# Exploring a minibinder interface with an IraD/Gp25-like protein

The target, a bacterial IraD/Gp25-like domain-containing protein (possibly one domain of it): MTTPEHGFGRGWAFPPAPDQDRRLGLRSGPALVRQSILLVLDTEPGERVMRPEFGCPLRRHLMEPNNPTTRAAIARDVDAALRTWEPRIDVGDVDVVPTDDPATVLLTISYTHLRTQTPDGLQVPLTLPGG

The starting minibinder, 94 residues long: GPLPRIPYNINSPNFRGMGEEEINIMVEIFDLLDELWEEIPEEDLKKRRIFLEFYIEIAIELERQKEEFLKSGKPFDYEKLKKMYEELKREIRQ

Predicted complex (target, then binder):
Amino acid sequence: MTTPEHGFGRGWAFPPAPDQDRRLGLRSGPALVRQSILLVLDTEPGERVMRPEFGCPLRRHLMEPNNPTTRAAIARDVDAALRTWEPRIDVGDVDVVPTDDPATVLLTISYTHLRTQTPDGLQVPLTLPGG
Amino acid sequence: GPLPRIPYNINSPNFRGMGEEEINIMVEIFDLLDELWEEIPEEDLKKRRIFLEFYIEIAIELERQKEEFLKSGKPFDYEKLKKMYEELKREIRQ
């Protein structure tokens, strides 16, 4: 499975300085934001017994068919969770699109880093066993 | 000492209902967390896991304080947030 952890290099850059070559690695939306997003998505509320409110409630969709209604519901749940648990970004579009594998959808998240007003994004494949 | 502050867009919906002091505290805590995260080598999975466990605790406390501020105007407890960060920093740097 191709995972977002393999793509983290893109989200680890600091903002570019106005007159400096981007090879210096100055990043605008640091690695922790991308890791935080992945952590929220990977955590089901209630999974952490002492911290039941944290996460994104995706497990309720596992038995649902892979259809447009389910994909829209997943997108709404992701959008709401990120707005709650990752305040450093302004969440843009959250789309869940089908792939060639009927058991797999692609979650696409666009967002803007509030610190630098720099756009960013990530893609997460999700497996829907019911689909 | 205080860390350099990078301006946030204070008109973002994420800051709706927050006061200037509350926004400044949020920015400072996250800037400290960002700096500490960058100190952990990518291959040090044990320290990265420790960081993320503490990060969840800090995120939950911050959301709790935001909810209390929106409900009653209770100011953020910066010292509690800073103490949680200092505990994490000690775990990462040992």

The site combined nonpolar target residues (L32, L39, F54, W85, P87, L114) with positively charged ones (R48, R51, R88, R115). A binder loop lay against target L114, helix 1 ran from target P87 toward L32, and helix 2 faced target S36, R51 and W85. Below, target residues are labelled as such, and all others belong to the binder.

All structures and binding outcomes here were computer predictions, with nothing measured at the bench. Each variant was made from, and compared with, the best design so far, called the parent.

## 1. D34E/E57A

D34, in helix 1, formed salt bridges with target R88 and R115, while E57, in helix 2, paired with target R51. Here the replacements sharply lowered predicted binding, and the parent was kept. No reliable binding arrangement emerged. Alanine cannot form a salt bridge, and the longer glutamate may have misplaced the charge at 34.

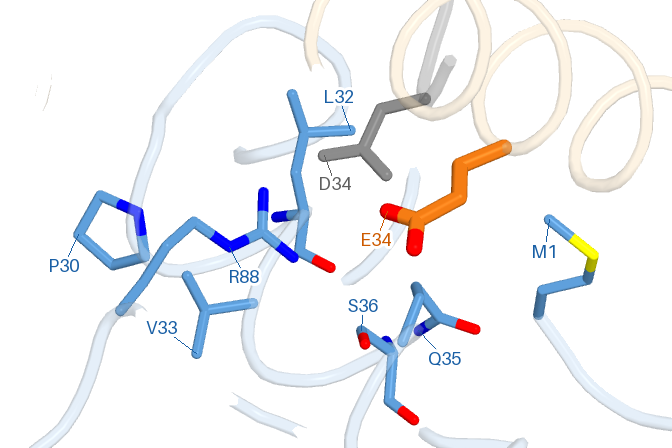
D34E near target P30, L32 and R88, with the old side chain gray, the new one orange and target residues blue. Each close-up shows one of several predicted models, with close polar atoms joined by dashes; a bond that most other predictions lack is treated as absent in the text.

## 2. F30D/E57W

F30, in helix 1, rested on target P87 and R88, and E57 paired with target R51. With these replacements made, the binder was expected to bind worse, so the parent stayed. The variant could not be placed with confidence. Losing the ring at 30 or the acid at 57 could each have contributed.

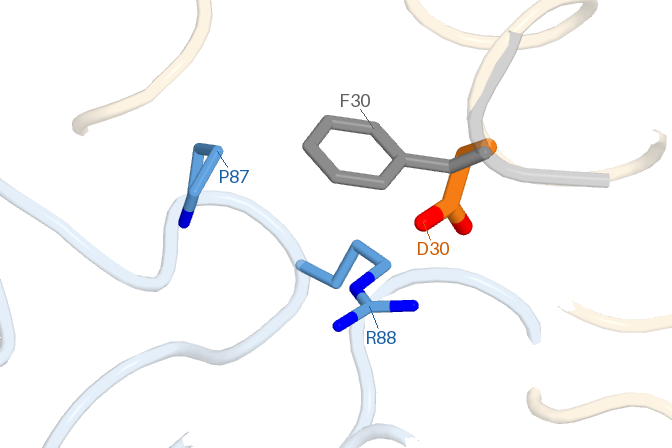
F30D beside target P87 and R88, overlaid on the parent's pose.

## 3. M26L/E38F

In helix 1, M26 lay against target P87, while E38 only grazed target A31. The prediction marked this variant as probably a worse binder, and it was set aside. Its placement was uncertain, and the modest original contacts offered no clear explanation.

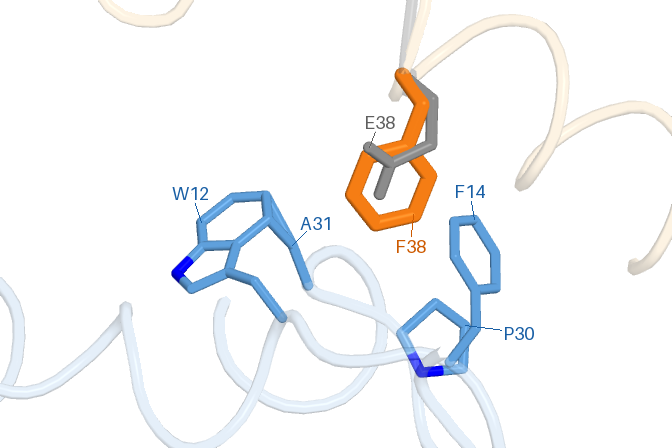
E38F near target P30 and A31, overlaid on the parent's pose.

## 4. F30Y/A59K

F30 covered target P87 and R88, while the small A59, in helix 2, scarcely reached target F54 and W85. With F30Y/A59K, the modelled complex seemed more tightly bound, and this variant became the parent.

Y30 preserved the ring's packing. K59 formed a salt bridge with target E86 and hydrogen bonds to target S36 and the backbone of target W85. These plausibly outweighed its closeness to the like charge of target R88, although neither replacement was tested alone. The binder also shifted, losing the Y55 hydrogen bond to target E86 and the packing of E57 against target R51.

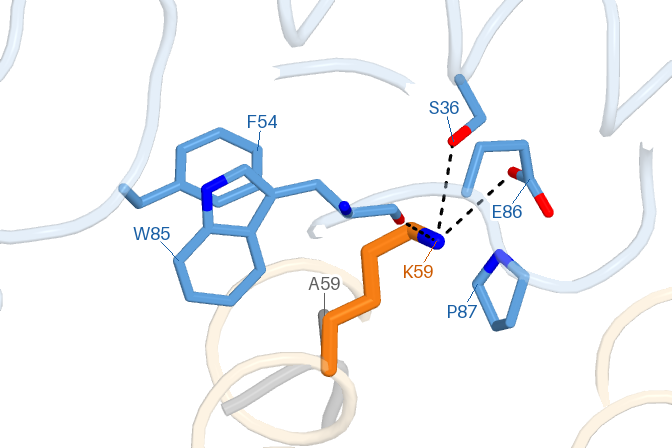
A59K among target S36, F54, W85 and E86.

## 5. Y8D/E28Y

Y8, in the loop, leaned on target R88, L114 and R115, whereas E28, in helix 1, had no steady partner on the target. Here the pair raised predicted binding, and both replacements were carried forward.

D8 only brushed target R115, and Y28 made no lasting contact. I6 stopped packing against target R115, but the positive R5 also ceased to sit near that arginine. Reduced repulsion may have helped, though the contacts did not clearly explain the gain.

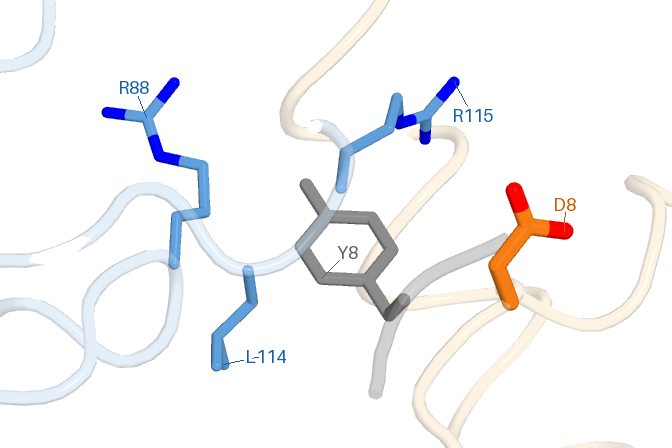
Y8D beside target R88, L114 and R115.

## 6. F15M/E57H

F15, in the loop, rested on target L114, and in this parent E57 formed salt bridges with target R48 and R51. The altered binder was expected to bind far worse and was dropped. In a shifted pose, M15 merely grazed target P87, H57 hardly reached target M50, and D34 left target P30. The loss of loop packing, charge pairing or both was the likely cause.

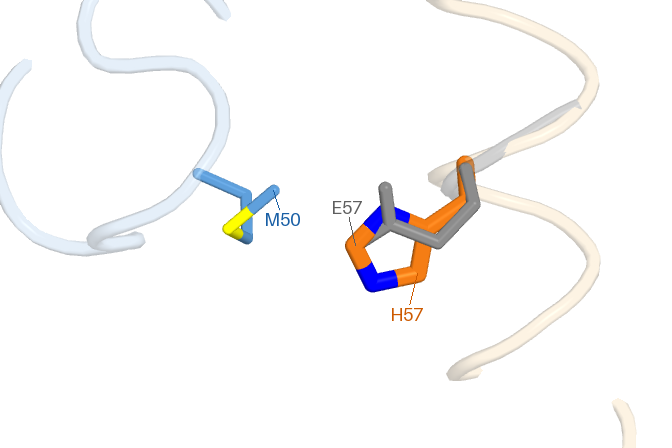
E57H near target M50, with the parent overlaid on the new pose.

## 7. Y30F/W37F

Y30 lay on target P87 and R88, and W37, further along helix 1, on target L32 and Q35. The computed verdict was probably a much worse binder, leaving the parent unchanged.

Both phenylalanines kept those partners as the binder shifted. F37 even added target A31, and K59 gained packing against target W85, so the contacts did not explain the decline. Keeping the same neighbours need not mean fitting them equally well.

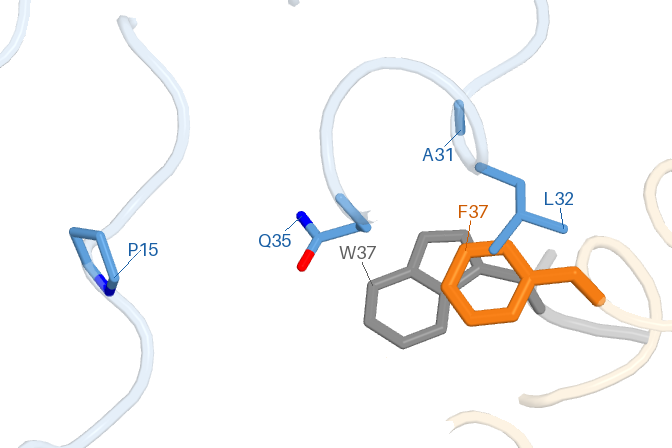
W37F against target A31, L32 and Q35.

## 8. Y30M/Y55F

Y30 covered target P87 and R88. Y55, in helix 2, sat against target L32 and S36 and hydrogen-bonded to target S36 and R88. With Y30M/Y55F, the modelled complex seemed far more loosely bound, and the parent stayed.

M30 touched only target R88, while F55 kept its packing but, lacking a hydroxyl, lost the hydrogen bonds. L52 also parted from target L39, and E57 from target R48. The missing hydroxyl was a plausible cause, as was the missing ring at 30.

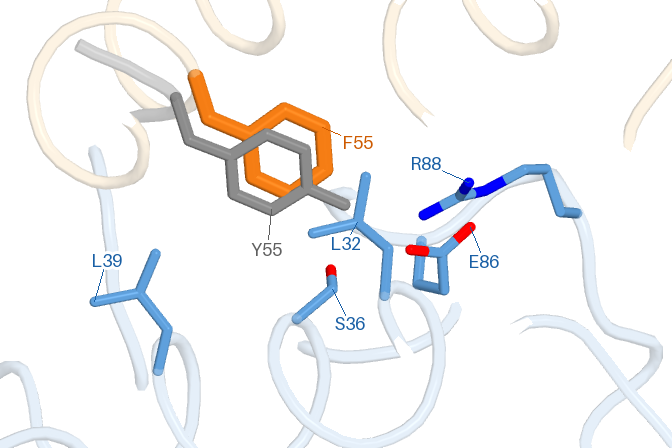
Y55F among target L32, S36 and R88.

## 9. Y30E/W37A

Y30 presented a ring to target P87 and R88, as W37 did to target L32 and Q35. Here the replacements greatly lowered predicted binding and were discarded. No dependable pose was found. Removing both broad aromatic surfaces probably left helix 1 with too little to rest against the target.

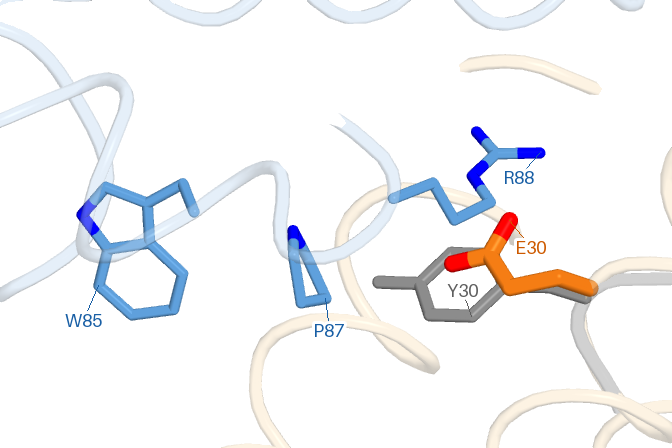
Y30E near target W85, P87 and R88, overlaid on the parent's pose.

## 10. V27W/F51M

V27, in helix 1, lightly touched target R115, and F51, in helix 2, lay against target L32. Once these changes were made, binding was expected to be far worse, so the parent was retained. The complex could not be modelled reliably. Tryptophan may have been too bulky at 27, or flexible methionine a poor substitute for the flat ring at 51.

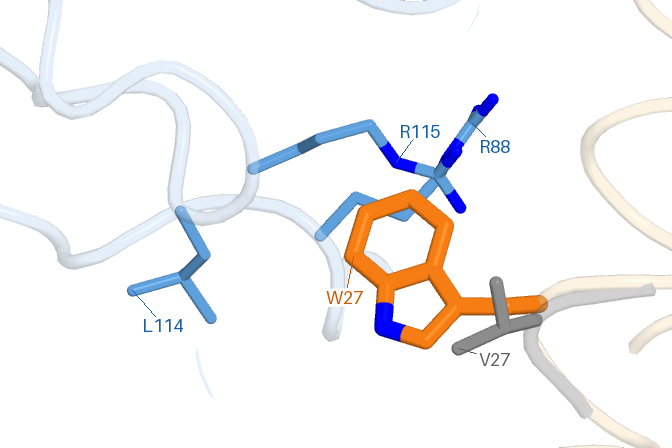
V27W near target R88, L114 and R115, overlaid on the parent's pose.

## 11. E53R/E57A

In helix 2, E53 paired with target R48, and E57 with target R48 and R51. The prediction pointed to a much poorer binder, which was not kept. Its position on the target was unresolved, but the chemistry suggested a reason: one acid had vanished, and the other had become a positive charge facing the target's arginines.

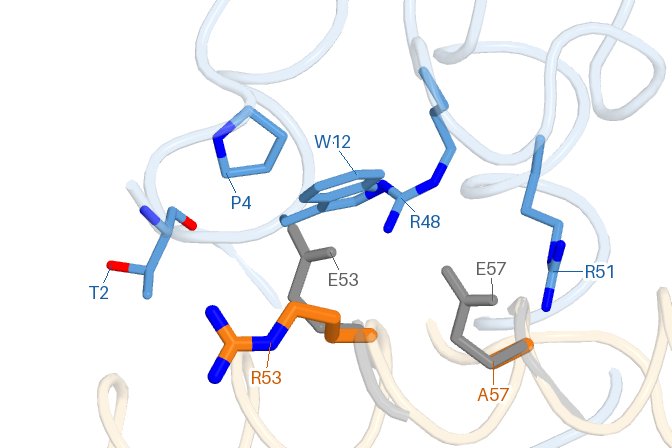
E53R/E57A facing target R48 and R51, overlaid on the parent's pose.

## 12. D34E/I56K

D34 touched target P30 and paired with target R88, while I56, in helix 2, nestled among target L39, R48 and F54. With D34E/I56K, the computed complex seemed much more loosely bound, and the parent stood. There was no trustworthy pose to inspect. Lysine probably suited neither the nonpolar neighbours nor the nearby arginine, and the longer acid at 34 may also have hurt.

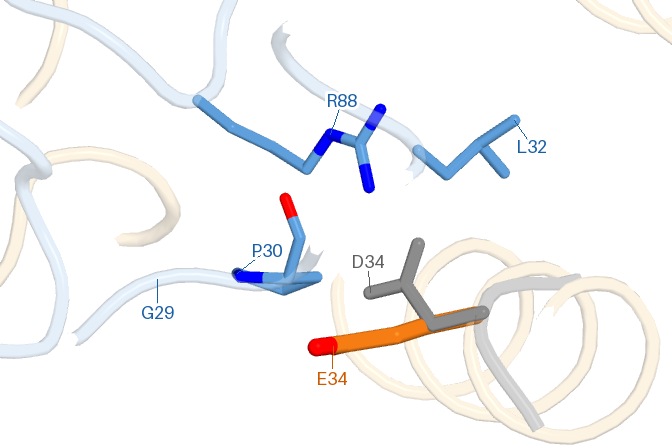
D34E near target P30, L32 and R88, overlaid on the parent's pose.

## 13. L33F/Y55S

L33, in helix 1, just brushed target L32. Y55 rested on that same leucine and hydrogen-bonded to target S36 and R88. Here predicted binding fell steeply, and the variant was dropped. It had no well-defined placement. Serine retains a hydroxyl but probably could not supply tyrosine's reach or packing, and the larger F33 may have added crowding.

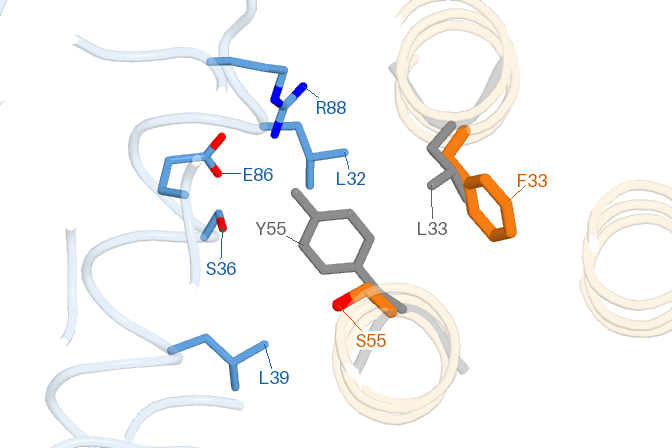
L33F/Y55S near target L32, S36 and R88, overlaid on the parent's pose.

## 14. N14A/Y30M

N14, in the loop, hydrogen-bonded to the backbone of target P87 and I89, while Y30 covered target P87 and R88. With both replaced, the binder was expected to bind far worse, and the parent remained. No convincing pose emerged. Alanine lacks the amide that likely anchored the loop, although Y30M had already appeared in an unfavorable variant and may have shared the blame.

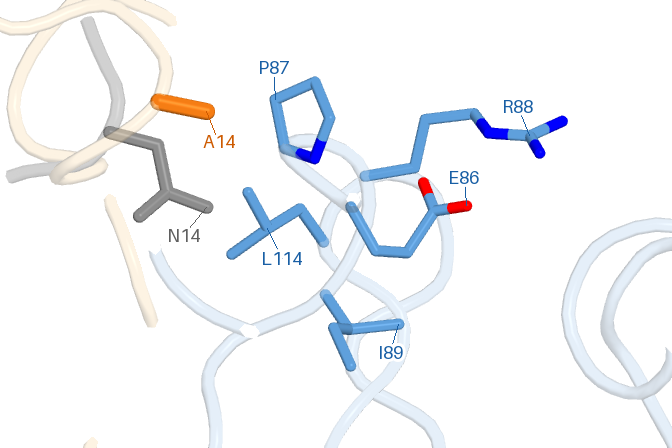
N14A beside target P87, I89 and L114, overlaid on the parent's pose.

## 15. N14P/W37F

Besides bonding to the target backbone, N14 lay against target P87 and L114, and W37 against target L32 and Q35. This variant was computed to be probably a much weaker binder and was set aside. Its binding arrangement was unclear. Proline removes the side-chain amide and restricts the backbone, which may have unsettled the loop, while the smaller ring at 37 could also have mattered.

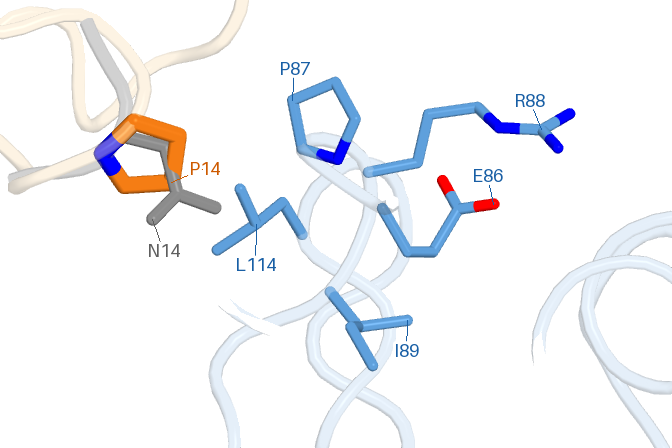
N14P beside target P87, I89 and L114, overlaid on the parent's pose.

## 16. N9Q/E53V

N9, in the loop, skimmed target L114 and Q117, and E53 formed a salt bridge with target R48. With N9Q/E53V, the modelled complex seemed more loosely bound, so neither replacement was kept.

Q9 grazed target L114 and R115, and V53 found no steady partner. As the binder shifted, F15 moved from target L114 to P87 and K59 reached target F54, but I56 and E57 lost their interactions with target R48. Disengaging from that arginine likely contributed to the decline.

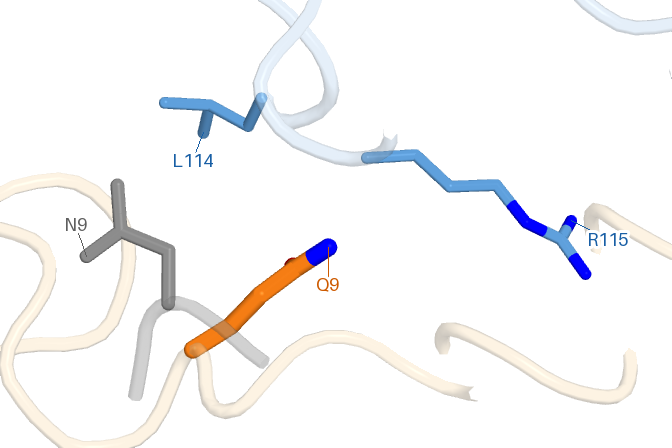
N9Q near target L114 and R115, with the parent overlaid on the new pose.

## 17. E57D/E63H

E57 paired with target R48 and R51, while E63, further along helix 2, rested on target W85. Here the replacements raised predicted binding, and the variant became the parent.

D57 kept the salt bridge to target R51, H63 stayed against target W85, and Y55 took over from L52 in contacting target L39. The shorter acid apparently sufficed, and histidine's ring may have suited the tryptophan better, but the gain could not be assigned to either alone.

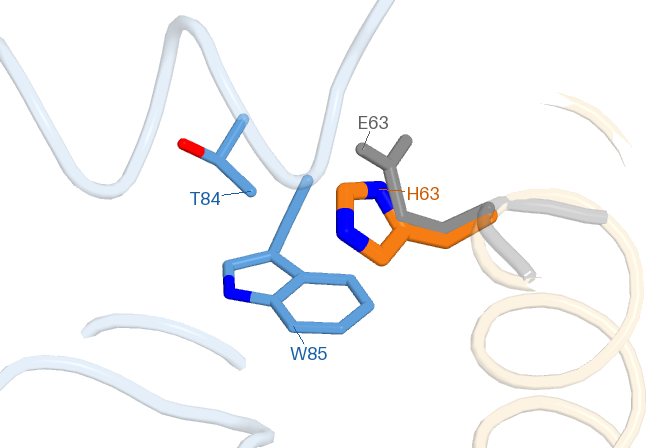
E63H beside target T84 and W85.

## 18. D8S/D34W

D8 made only glancing contact with target R115, whereas D34 touched target P30 and paired with target R88. After these replacements, the binder was expected to bind far worse, and the parent was kept. No reliable pose was obtained. Exchanging a small, paired acid for bulky tryptophan seemed the likelier cause, though both replacements removed negative charge near target arginines.

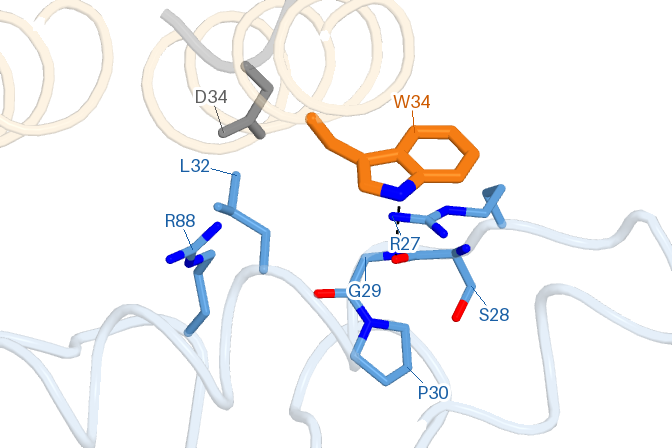
D34W near target P30, L32 and R88.

## The best design and what the target wants

Variant 17 was the best overall, carrying Y8D/E28Y/F30Y/E57D/A59K/E63H. It was predicted to bind far better than the starting design, with a confidently modelled interface.

Its sequence: GPLPRIPDNINSPNFRGMGEEEINIMVYIYDLLDELWEEIPEEDLKKRRIFLEFYIDIKIELHRQKEEFLKSGKPFDYEKLKKMYEELKREIRQ

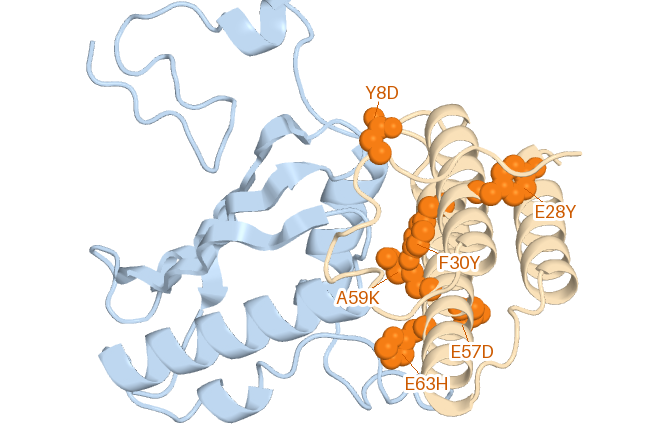
The whole final complex, with the target pale blue, the binder pale orange and side chains that differ from the start as orange spheres.

The predictions favored aromatic and nonpolar side chains across the site: Y30 on target P87 and R88, W37 and F51 on target L32, I56 against target L39 and F54, and I60 and H63 on target W85. They also favored well-placed polar groups, namely the N14 amide at the backbone of target P87 and I89, the Y55 hydroxyl at target S36 and R88, and K59 reaching target E86. Acids met the target's arginines, with D31 at target R115, D34 at target R88, E53 at target R48 and R51, and D57 at target R51.

Predicted binding fell in variants that removed the acids at 34, 53 or 57, lengthened D34, put a charge at 56, or replaced N14, Y30, W37, F51 or Y55, so such changes looked best avoided, even the conservative ones. Because replacements always came in pairs, and D31 and I60 were never varied, these preferences remained inferences about individual positions.